# Mutating a minibinder against a PrcB C-terminal domain protein

The target is a bacterial PrcB C-terminal domain-containing protein.

Target sequence: MRIHHLVLCLVSPLLSSCTGSSANQTTGTPFVNVPYTVVSQGIQQSIKNQQLHVVTDATQLAALTATAAFIPALPALDLDVNNLVAIFLPPGTGCDALGIVNVSESADVVLVELEKTVPGDNMPCVALVPNHGPSVLATMPKSGKSVSFAFTIRKAG

Starting minibinder: MELIFKFKNAALYIRIEGGKVTFLYIYKRPDGIEIIIKLEFDIPPIDFDIILKNLKEFLKEVKDITQ

Predicted structure:
Amino acid sequence: MRIHHLVLCLVSPLLSSCTGSSANQTTGTPFVNVPYTVVSQGIQQSIKNQQLHVVTDATQLAALTATAAFIPALPALDLDVNNLVAIFLPPGTGCDALGIVNVSESADVVLVELEKTVPGDNMPCVALVPNHGPSVLATMPKSGKSVSFAFTIRKAG
Amino acid sequence: MELIFKFKNAALYIRIEGGKVTFLYIYKRPDGIEIIIKLEFDIPPIDFDIILKNLKEFLKEVKDITQ
Repeated sequence: MRIHHLVLCLVSPLLSSCTGSSANQTTGTPFVNVPYTVVSQGIQQSIKNQQLHVVTDATQLAALTATAAFIPALPALDLDVNNLVAIFLPPGTGCDALGIVNVSESADVVLVELEKTVPGDNMPCVALVPNHGPSVLATMPKSGKSVSFAFTIRKAG
Repeated sequence: MELIFKFKNAALYIRIEGGKVTFLYIYKRPDGIEIIIKLEFDIPPIDFDIILKNLKEFLKEVKDITQ
């Protein structure tokens, strides 16, 4: 039930209706921005299925890196003070892009906001790597809160 | 205008207002991860063919992001 209020804040075309709207301040939990660092972004060559991971320790990181080839290799990650979010999407057009546009948190949840860009109706696309999907991985300060992923689909053009 | 379609672990919102159409899909995975997917586009005149085409494309993205 609380998810519909979070969703209304994310869907609004107004700049941050959760922070600028008086109605949202009475019913919503305020979100504050969280610093994050993108450590890998691009077309993933070894994972072809949808995967969303919150990696919190070295054991989970080892499991991820055993199944995925990163080029360039991931930097050294300090999972004592950070979590890693990892998003892998299946192949689309071959011209799809995926990026993190913001990370924020409330008292209850860390919200990872992503944008997936697909070619618009009049935009030509020639896929150089047709059977691979976009991916993005980022670190952020460690938190015990649950993580929600919000995707905005954008048509380029 | 808003249309709401509720399913067991998901909901689809369709909002048509002020020359904009917004599709919003909310999905709660069995492991507790919540996924929210949005597509928004402008329609200066109301044209159901454009809405249906974009809805079909949106549902494909929902499949790719949730499965």

All structures here are computer models, and the effects on binding are predicted from those models, not measured.

1. The first mutant changes the binder's Ile35 to Met and Glu61 to Leu. Ile35, on strand 4, rests against the target's Leu52 and Phe151. Glu61, on the helix, touches target Ile153 and forms a salt bridge with Lys116, but lies near the like-charged Asp96. Keep, cut, or indifferent?

Prediction: Cut; binding worsens. Met35 keeps the same partners, while Leu61 meets target Val118 and Ile153 but leaves Lys116. The helix gains some packing, and binder Glu34 loses a hydrogen bond to target Ser148. Depriving Lys116 of a polar partner may be the cost, though either mutation could be responsible.

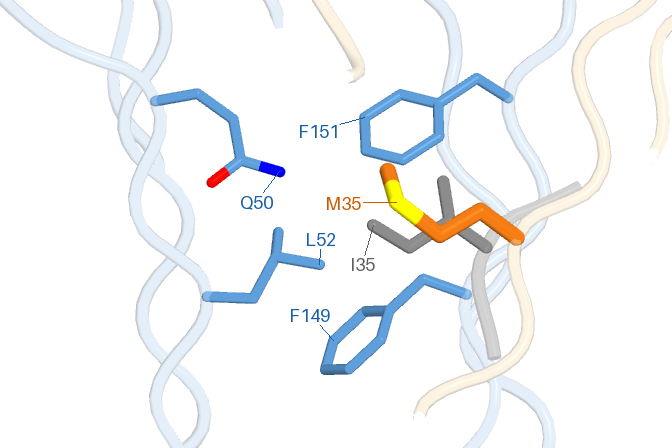
Ile35 to Met near target Leu52 and Phe151, with the old side chain in gray, the new one in orange and target residues in blue. These views use one predicted model apiece and draw its polar contacts as dashes; some don't hold up in repeat predictions, and the text doesn't count them.

2. The binder's last residue, Gln67, only grazes target Gln50. What happens to binding if we go with Gln67 to Phe?

Prediction: Nothing really; it's roughly unchanged. The ring also just brushes Gln50, and probably finds no surface to bury itself against. The starting design remains the current lead.

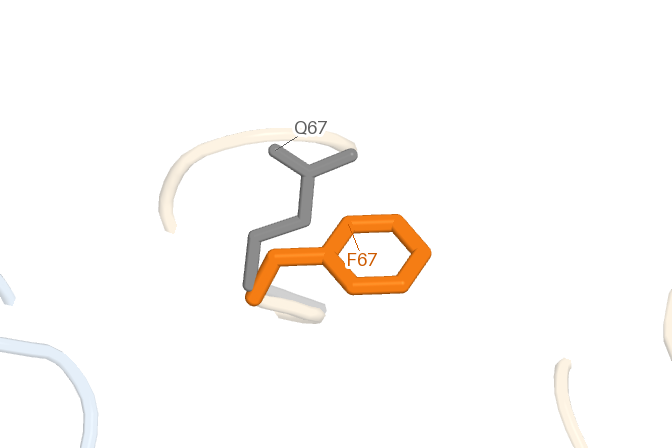
Gln67 to Phe, with no target residue close enough to draw.

3. Binder Glu40, on strand 4, makes glancing contact with target Val11 and Pro13. Is Glu40 to Lys an upgrade over the current lead?

Prediction: Yes, it's an upgrade, and this mutant takes over. Lys40 has no lasting target contact, and binder Leu24 comes away from target Val7. The contacts don't explain the gain.

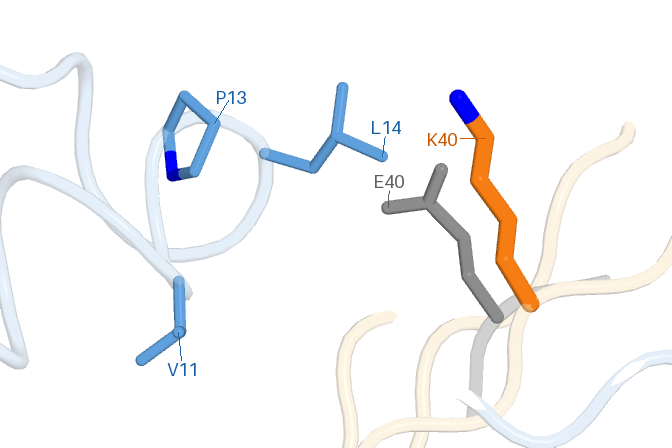
Glu40 to Lys near target Val11, Pro13 and Leu14.

4. Next come Glu34 to Phe and Ile65 to Glu. The binder's Glu34 touches target Ile3 and Ser148 and pairs its backbone with Phe149. Ile65, late in the helix, nestles against target Leu89 and Phe151, and its backbone hydrogen-bonds to Gln50. What's your call: keep, cut, or indifferent?

Prediction: Cut; binding gets much worse. The model can no longer place the binder reliably. Burying a charge against leucine and phenylalanine is a likely cause, but Phe34 may contribute.

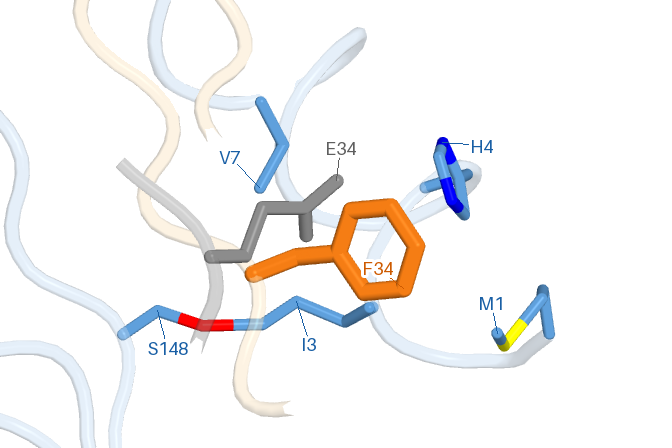
Glu34 to Phe, overlaid on the earlier pose, near target Ile3, His4 and Ser148.

5. This mutant combines Glu34 to Asp with Pro44 to Asp. Binder Glu34 still meets target Ile3, Ser148 and Phe149, while Pro44 sits in a loop with no regular target partner. What happens to binding?

Prediction: It improves, and both mutations join the current lead. The shorter Asp34 keeps only the backbone pairing with Phe149, and Asp44 stays off the target. The old side-chain contacts at 34 look dispensable, but nothing shows which mutation helps, or why.

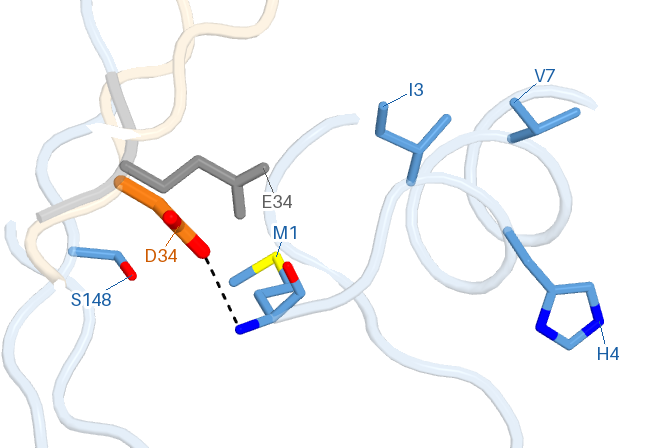
Glu34 to Asp near target Ile3, His4 and Ser148.

6. Binder Ile35 lies against target Leu52 and Phe151. Lys53, on the binder's helix, forms a salt bridge with target Asp121, close to the like-charged Lys155. Is Ile35 to Val with Lys53 to Leu an upgrade?

Prediction: No, it's a downgrade. Val35 reaches Phe151 but not Leu52, and Leu53 has no stable partner. New contacts farther along the binder, including a salt bridge from Asp42 to target Arg154, don't compensate. The lost packing, the lost Asp121 bridge, or both may be to blame.

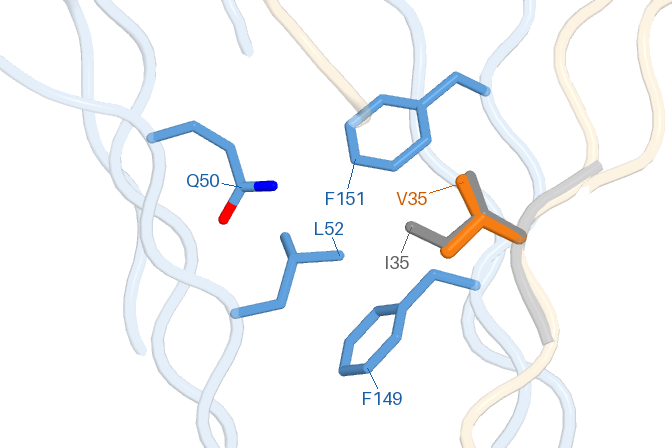
Ile35 to Val near target Leu52, Phe149 and Phe151.

7. Binder Glu61 leans on target Ile153 and Lys116, forming a salt bridge with the lysine. Give me a call on Glu61 to Gln: keep, cut, or indifferent?

Prediction: Keep; binding improves, making this the current lead. Gln61 retains the packing and hydrogen-bonds to Lys116, although binder Ile36 loses touch with target Leu6. A neutral amide may satisfy the lysine while being easier to bury beside Ile153 than a charge. The earlier leucine could offer no such bond.

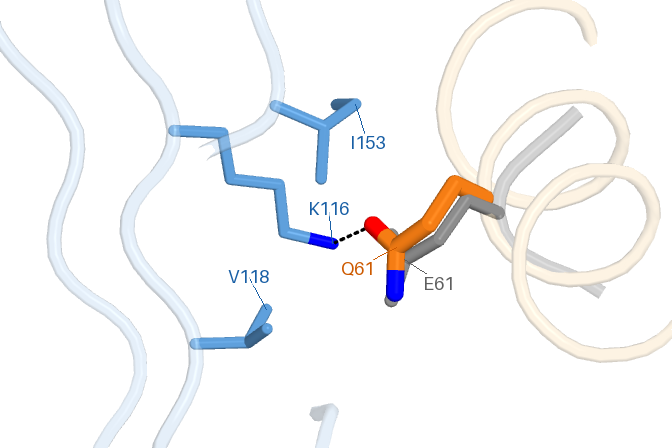
Glu61 to Gln near target Lys116, Val118 and Ile153.

8. Binder Arg29, on strand 3, hydrogen-bonds to the backbone of target Leu52, and Ile65 covers target Leu89 and Phe151. What happens if we go with Arg29 to Ser and Ile65 to Lys?

Prediction: Binding gets far weaker, and no dependable bound arrangement emerges. Serine is probably too short for arginine's bond, and lysine brings a charge to a greasy patch. Their effects can't be separated here.

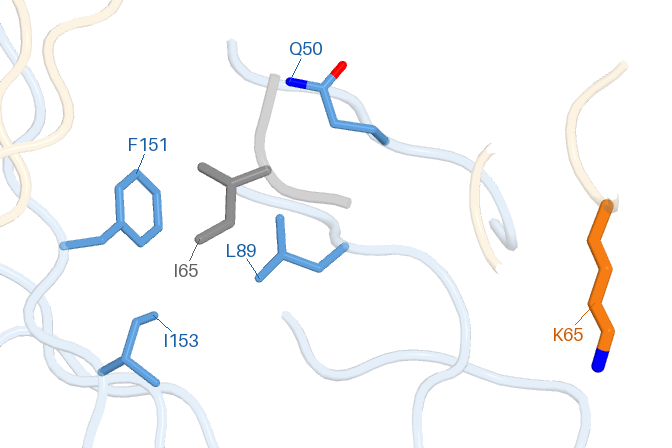
Ile65 to Lys, overlaid on the earlier pose, near target Gln50, Leu89 and Phe151.

9. Now binder Ile65, the partner of target Leu89 and Phe151, changes alone. Is Ile65 to Thr an upgrade?

Prediction: No, it's a large downgrade, with the binder's placement left uncertain. Threonine is branched like isoleucine, but smaller and polar. This one mutation is enough to upset the modelled complex, suggesting that position 65 is a hydrophobic anchor.

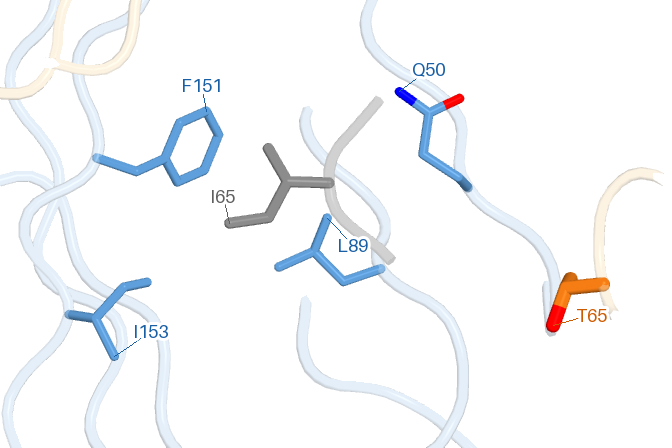
Ile65 to Thr, overlaid on the earlier pose, near target Gln50, Leu89 and Phe151.

10. Ile65 to Val takes one carbon off the same binder side chain, beside target Leu89 and Phe151. Keep, cut, or indifferent?

Prediction: Cut; binding worsens, though less than with threonine. Val65 keeps both partners and the backbone bond to Gln50, while binder Gln61 stops resting against target Lys116. Valine and threonine have similar shapes, so nonpolar character seems to preserve the fit, with isoleucine filling the space better.

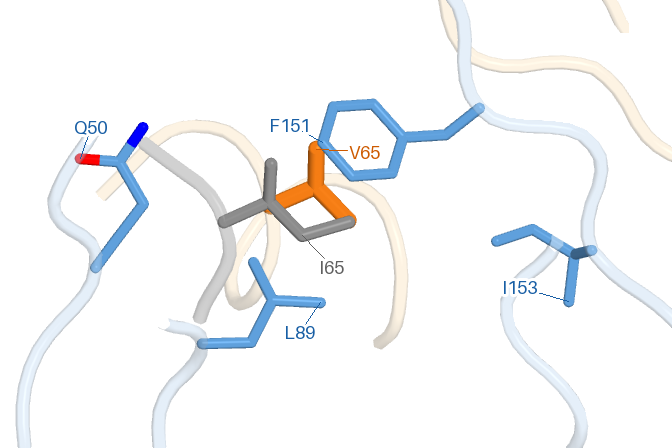
Ile65 to Val near target Gln50, Leu89 and Phe151.

11. Binder Glu2, on strand 1, skims target Val11, and Thr66, at the helix's end, skims target Gln50. What happens with Glu2 to Lys and Thr66 to Leu?

Prediction: Binding gets weaker. Lys2 has no consistent partner, Leu66 remains marginal, and the binder settles differently. Its Ile65 gains contact with target Lys116, but Gln61 loses its packing there and Asp64 leaves target Pro90. That disturbance along the helix may explain the loss.

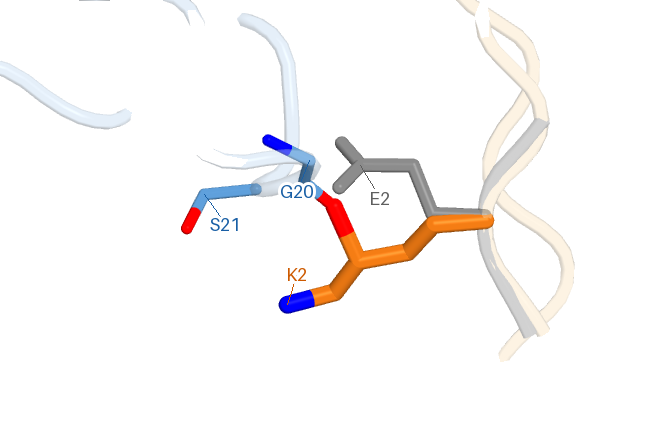
Glu2 to Lys near target Gly20 and Ser21, with the old binder overlaid on the new pose.

12. Binder Lys28, on strand 3, has no persistent contact with the target. Is Lys28 to Tyr an upgrade?

Prediction: No, it's a big downgrade. Tyr28 finds no regular partner either, yet the binder moves on the target. The contacts give no reason, so the effect may be indirect.

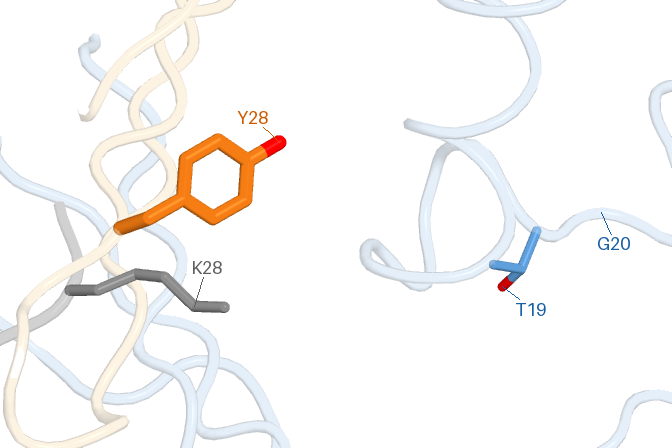
Lys28 to Tyr near target Thr19 and Gly20.

13. Binder Thr66 lightly brushes target Gln50. What's the call on Thr66 to Ser: keep, cut, or indifferent?

Prediction: Cut; binding worsens. Ser66 brushes Gln50 just as lightly, leaving the loss unexplained by contacts. The residue might help shape the helix end next to Ile65.

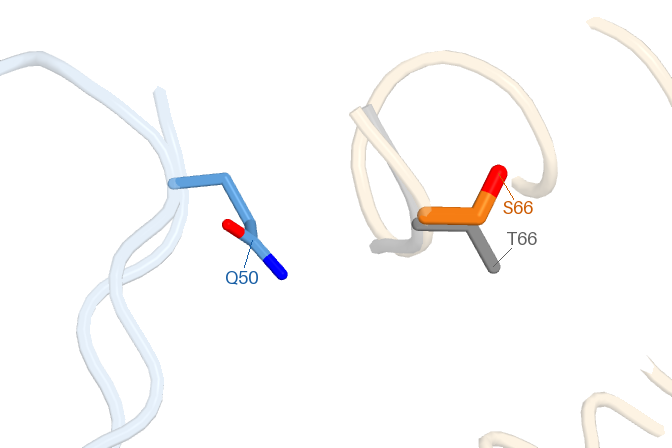
Thr66 to Ser near target Gln50.

14. Binder Glu2 sits at the fringe by target Val11, while Ile65 fits against target Leu89 and Phe151. What happens with Glu2 to Asp and Ile65 to Ala?

Prediction: Binding gets much weaker, and the model finds no convincing docking. Alanine is nonpolar but probably too small to cover the patch. That fits the other results at 65, though Asp2 is not tested alone.

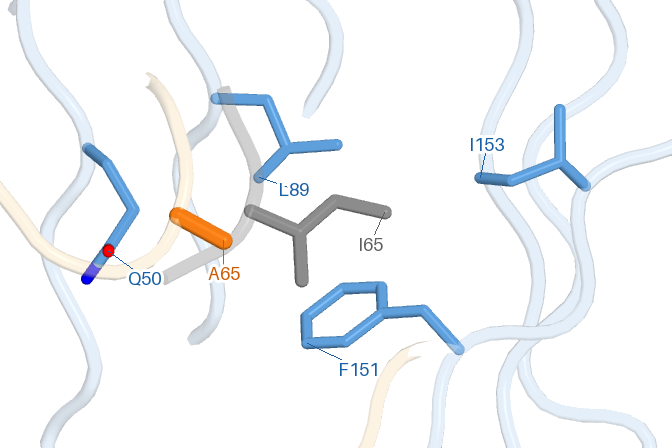
Ile65 to Ala near target Gln50, Leu89 and Phe151.

15. Binder Ile33, on strand 4, tucks against target Leu52 and Phe149. Is Ile33 to Trp an upgrade?

Prediction: No, it's a downgrade. Trp33 keeps Phe149 but loses Leu52. The broad, flat ring apparently fits this spot less well than a compact, branched side chain.

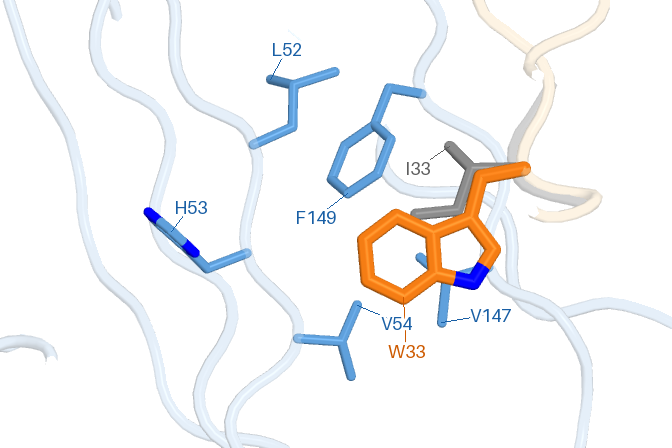
Ile33 to Trp near target Leu52, Val54 and Phe149.

16. On the binder's helix, Asp64 rests against target Pro90 and Thr66 grazes target Gln50. Give me a call on Asp64 to Lys with Thr66 to Leu: keep, cut, or indifferent?

Prediction: Cut; binding is far worse. Lys64 only skims the target's Pro90 to Gly92 loop and Lys116, and Leu66 stays peripheral. Binder Gln61 loses its packing against Lys116, while Asp34 and Ile36 pick up target Leu6 and Leu14, respectively. Repulsion between the lysines is plausible, but Leu66 also appeared in an earlier weaker mutant.

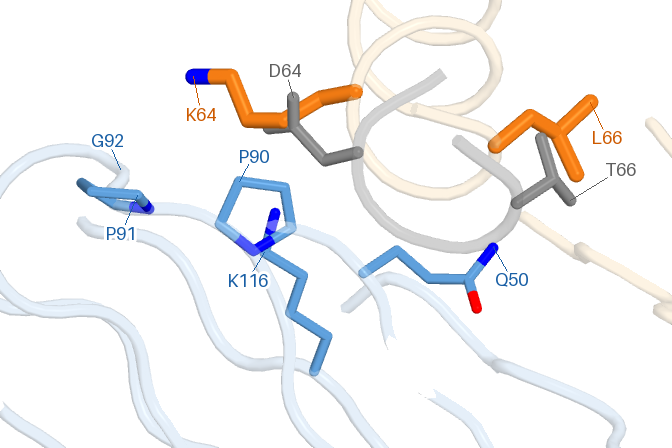
Asp64 to Lys and Thr66 to Leu near target Gln50, Pro90 and Lys116.

17. Neither the binder's Tyr25, on strand 3, nor its own Leu52, on the helix, keeps in contact with the target. What happens with Tyr25 to Phe and Leu52 to Asn?

Prediction: Very little; binding is about the same. The binder repositions, but neither new residue engages the target, which may be why the pair is tolerated. The current lead stands.

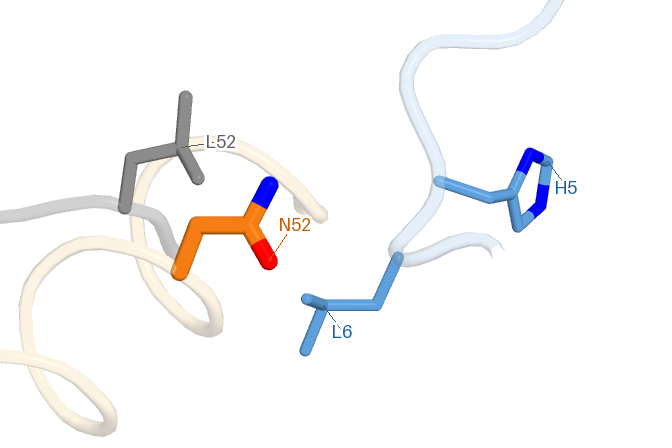
Binder Leu52 to Asn near target His5 and Leu6.

The best design is mutant 7, carrying Glu34 to Asp, Glu40 to Lys, Pro44 to Asp and Glu61 to Gln. It is predicted to bind far better than the starting design, with a confidently modelled interface.

Final sequence: MELIFKFKNAALYIRIEGGKVTFLYIYKRPDGIDIIIKLKFDIDPIDFDIILKNLKEFLKQVKDITQ

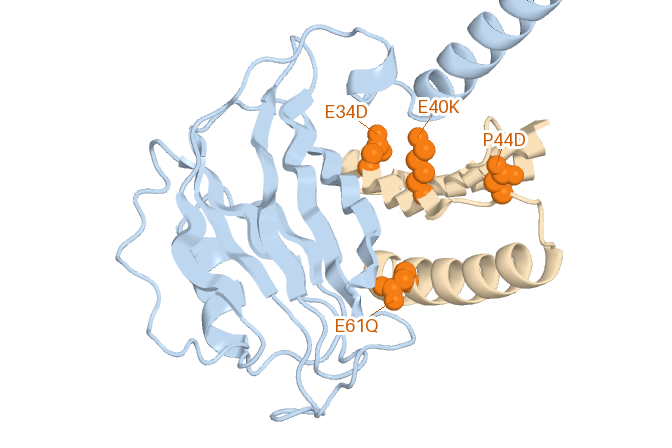
The final complex, with the target in pale blue, the binder in pale orange and the mutated side chains as orange spheres.

So what does this target want? The predictions favor a binder strand whose backbone, at positions 34, 36 and 38, pairs with target Phe149, Phe151 and Ile153. Between those positions, Ile33, Ile35, Ile37 and Leu39 cover the same target residues and Leu52. Isoleucine is the best option seen at 33 and 35, though 35 was only changed in pairs.

On the helix, the clearest predicted preference is Ile65 against target Leu89 and Phe151. Valine falls short, and every mutant with a polar, charged or tiny residue there fares far worse. Position 61 favors a neutral hydrogen-bonding side chain for target Lys116. The best model also retains binder Asp64 against target Pro90, salt bridges from Lys53 to target Asp121 and Glu57 to target Lys155, and Arg29's bond to the target backbone, although none was tested alone.

The predictions argue against a bulky ring at 33 and, more tentatively, a positive charge at 64. They also caution against treating positions with little contact as free to change: Lys40 helps, while Tyr28 and Ser66 hurt, for reasons the contacts don't reveal.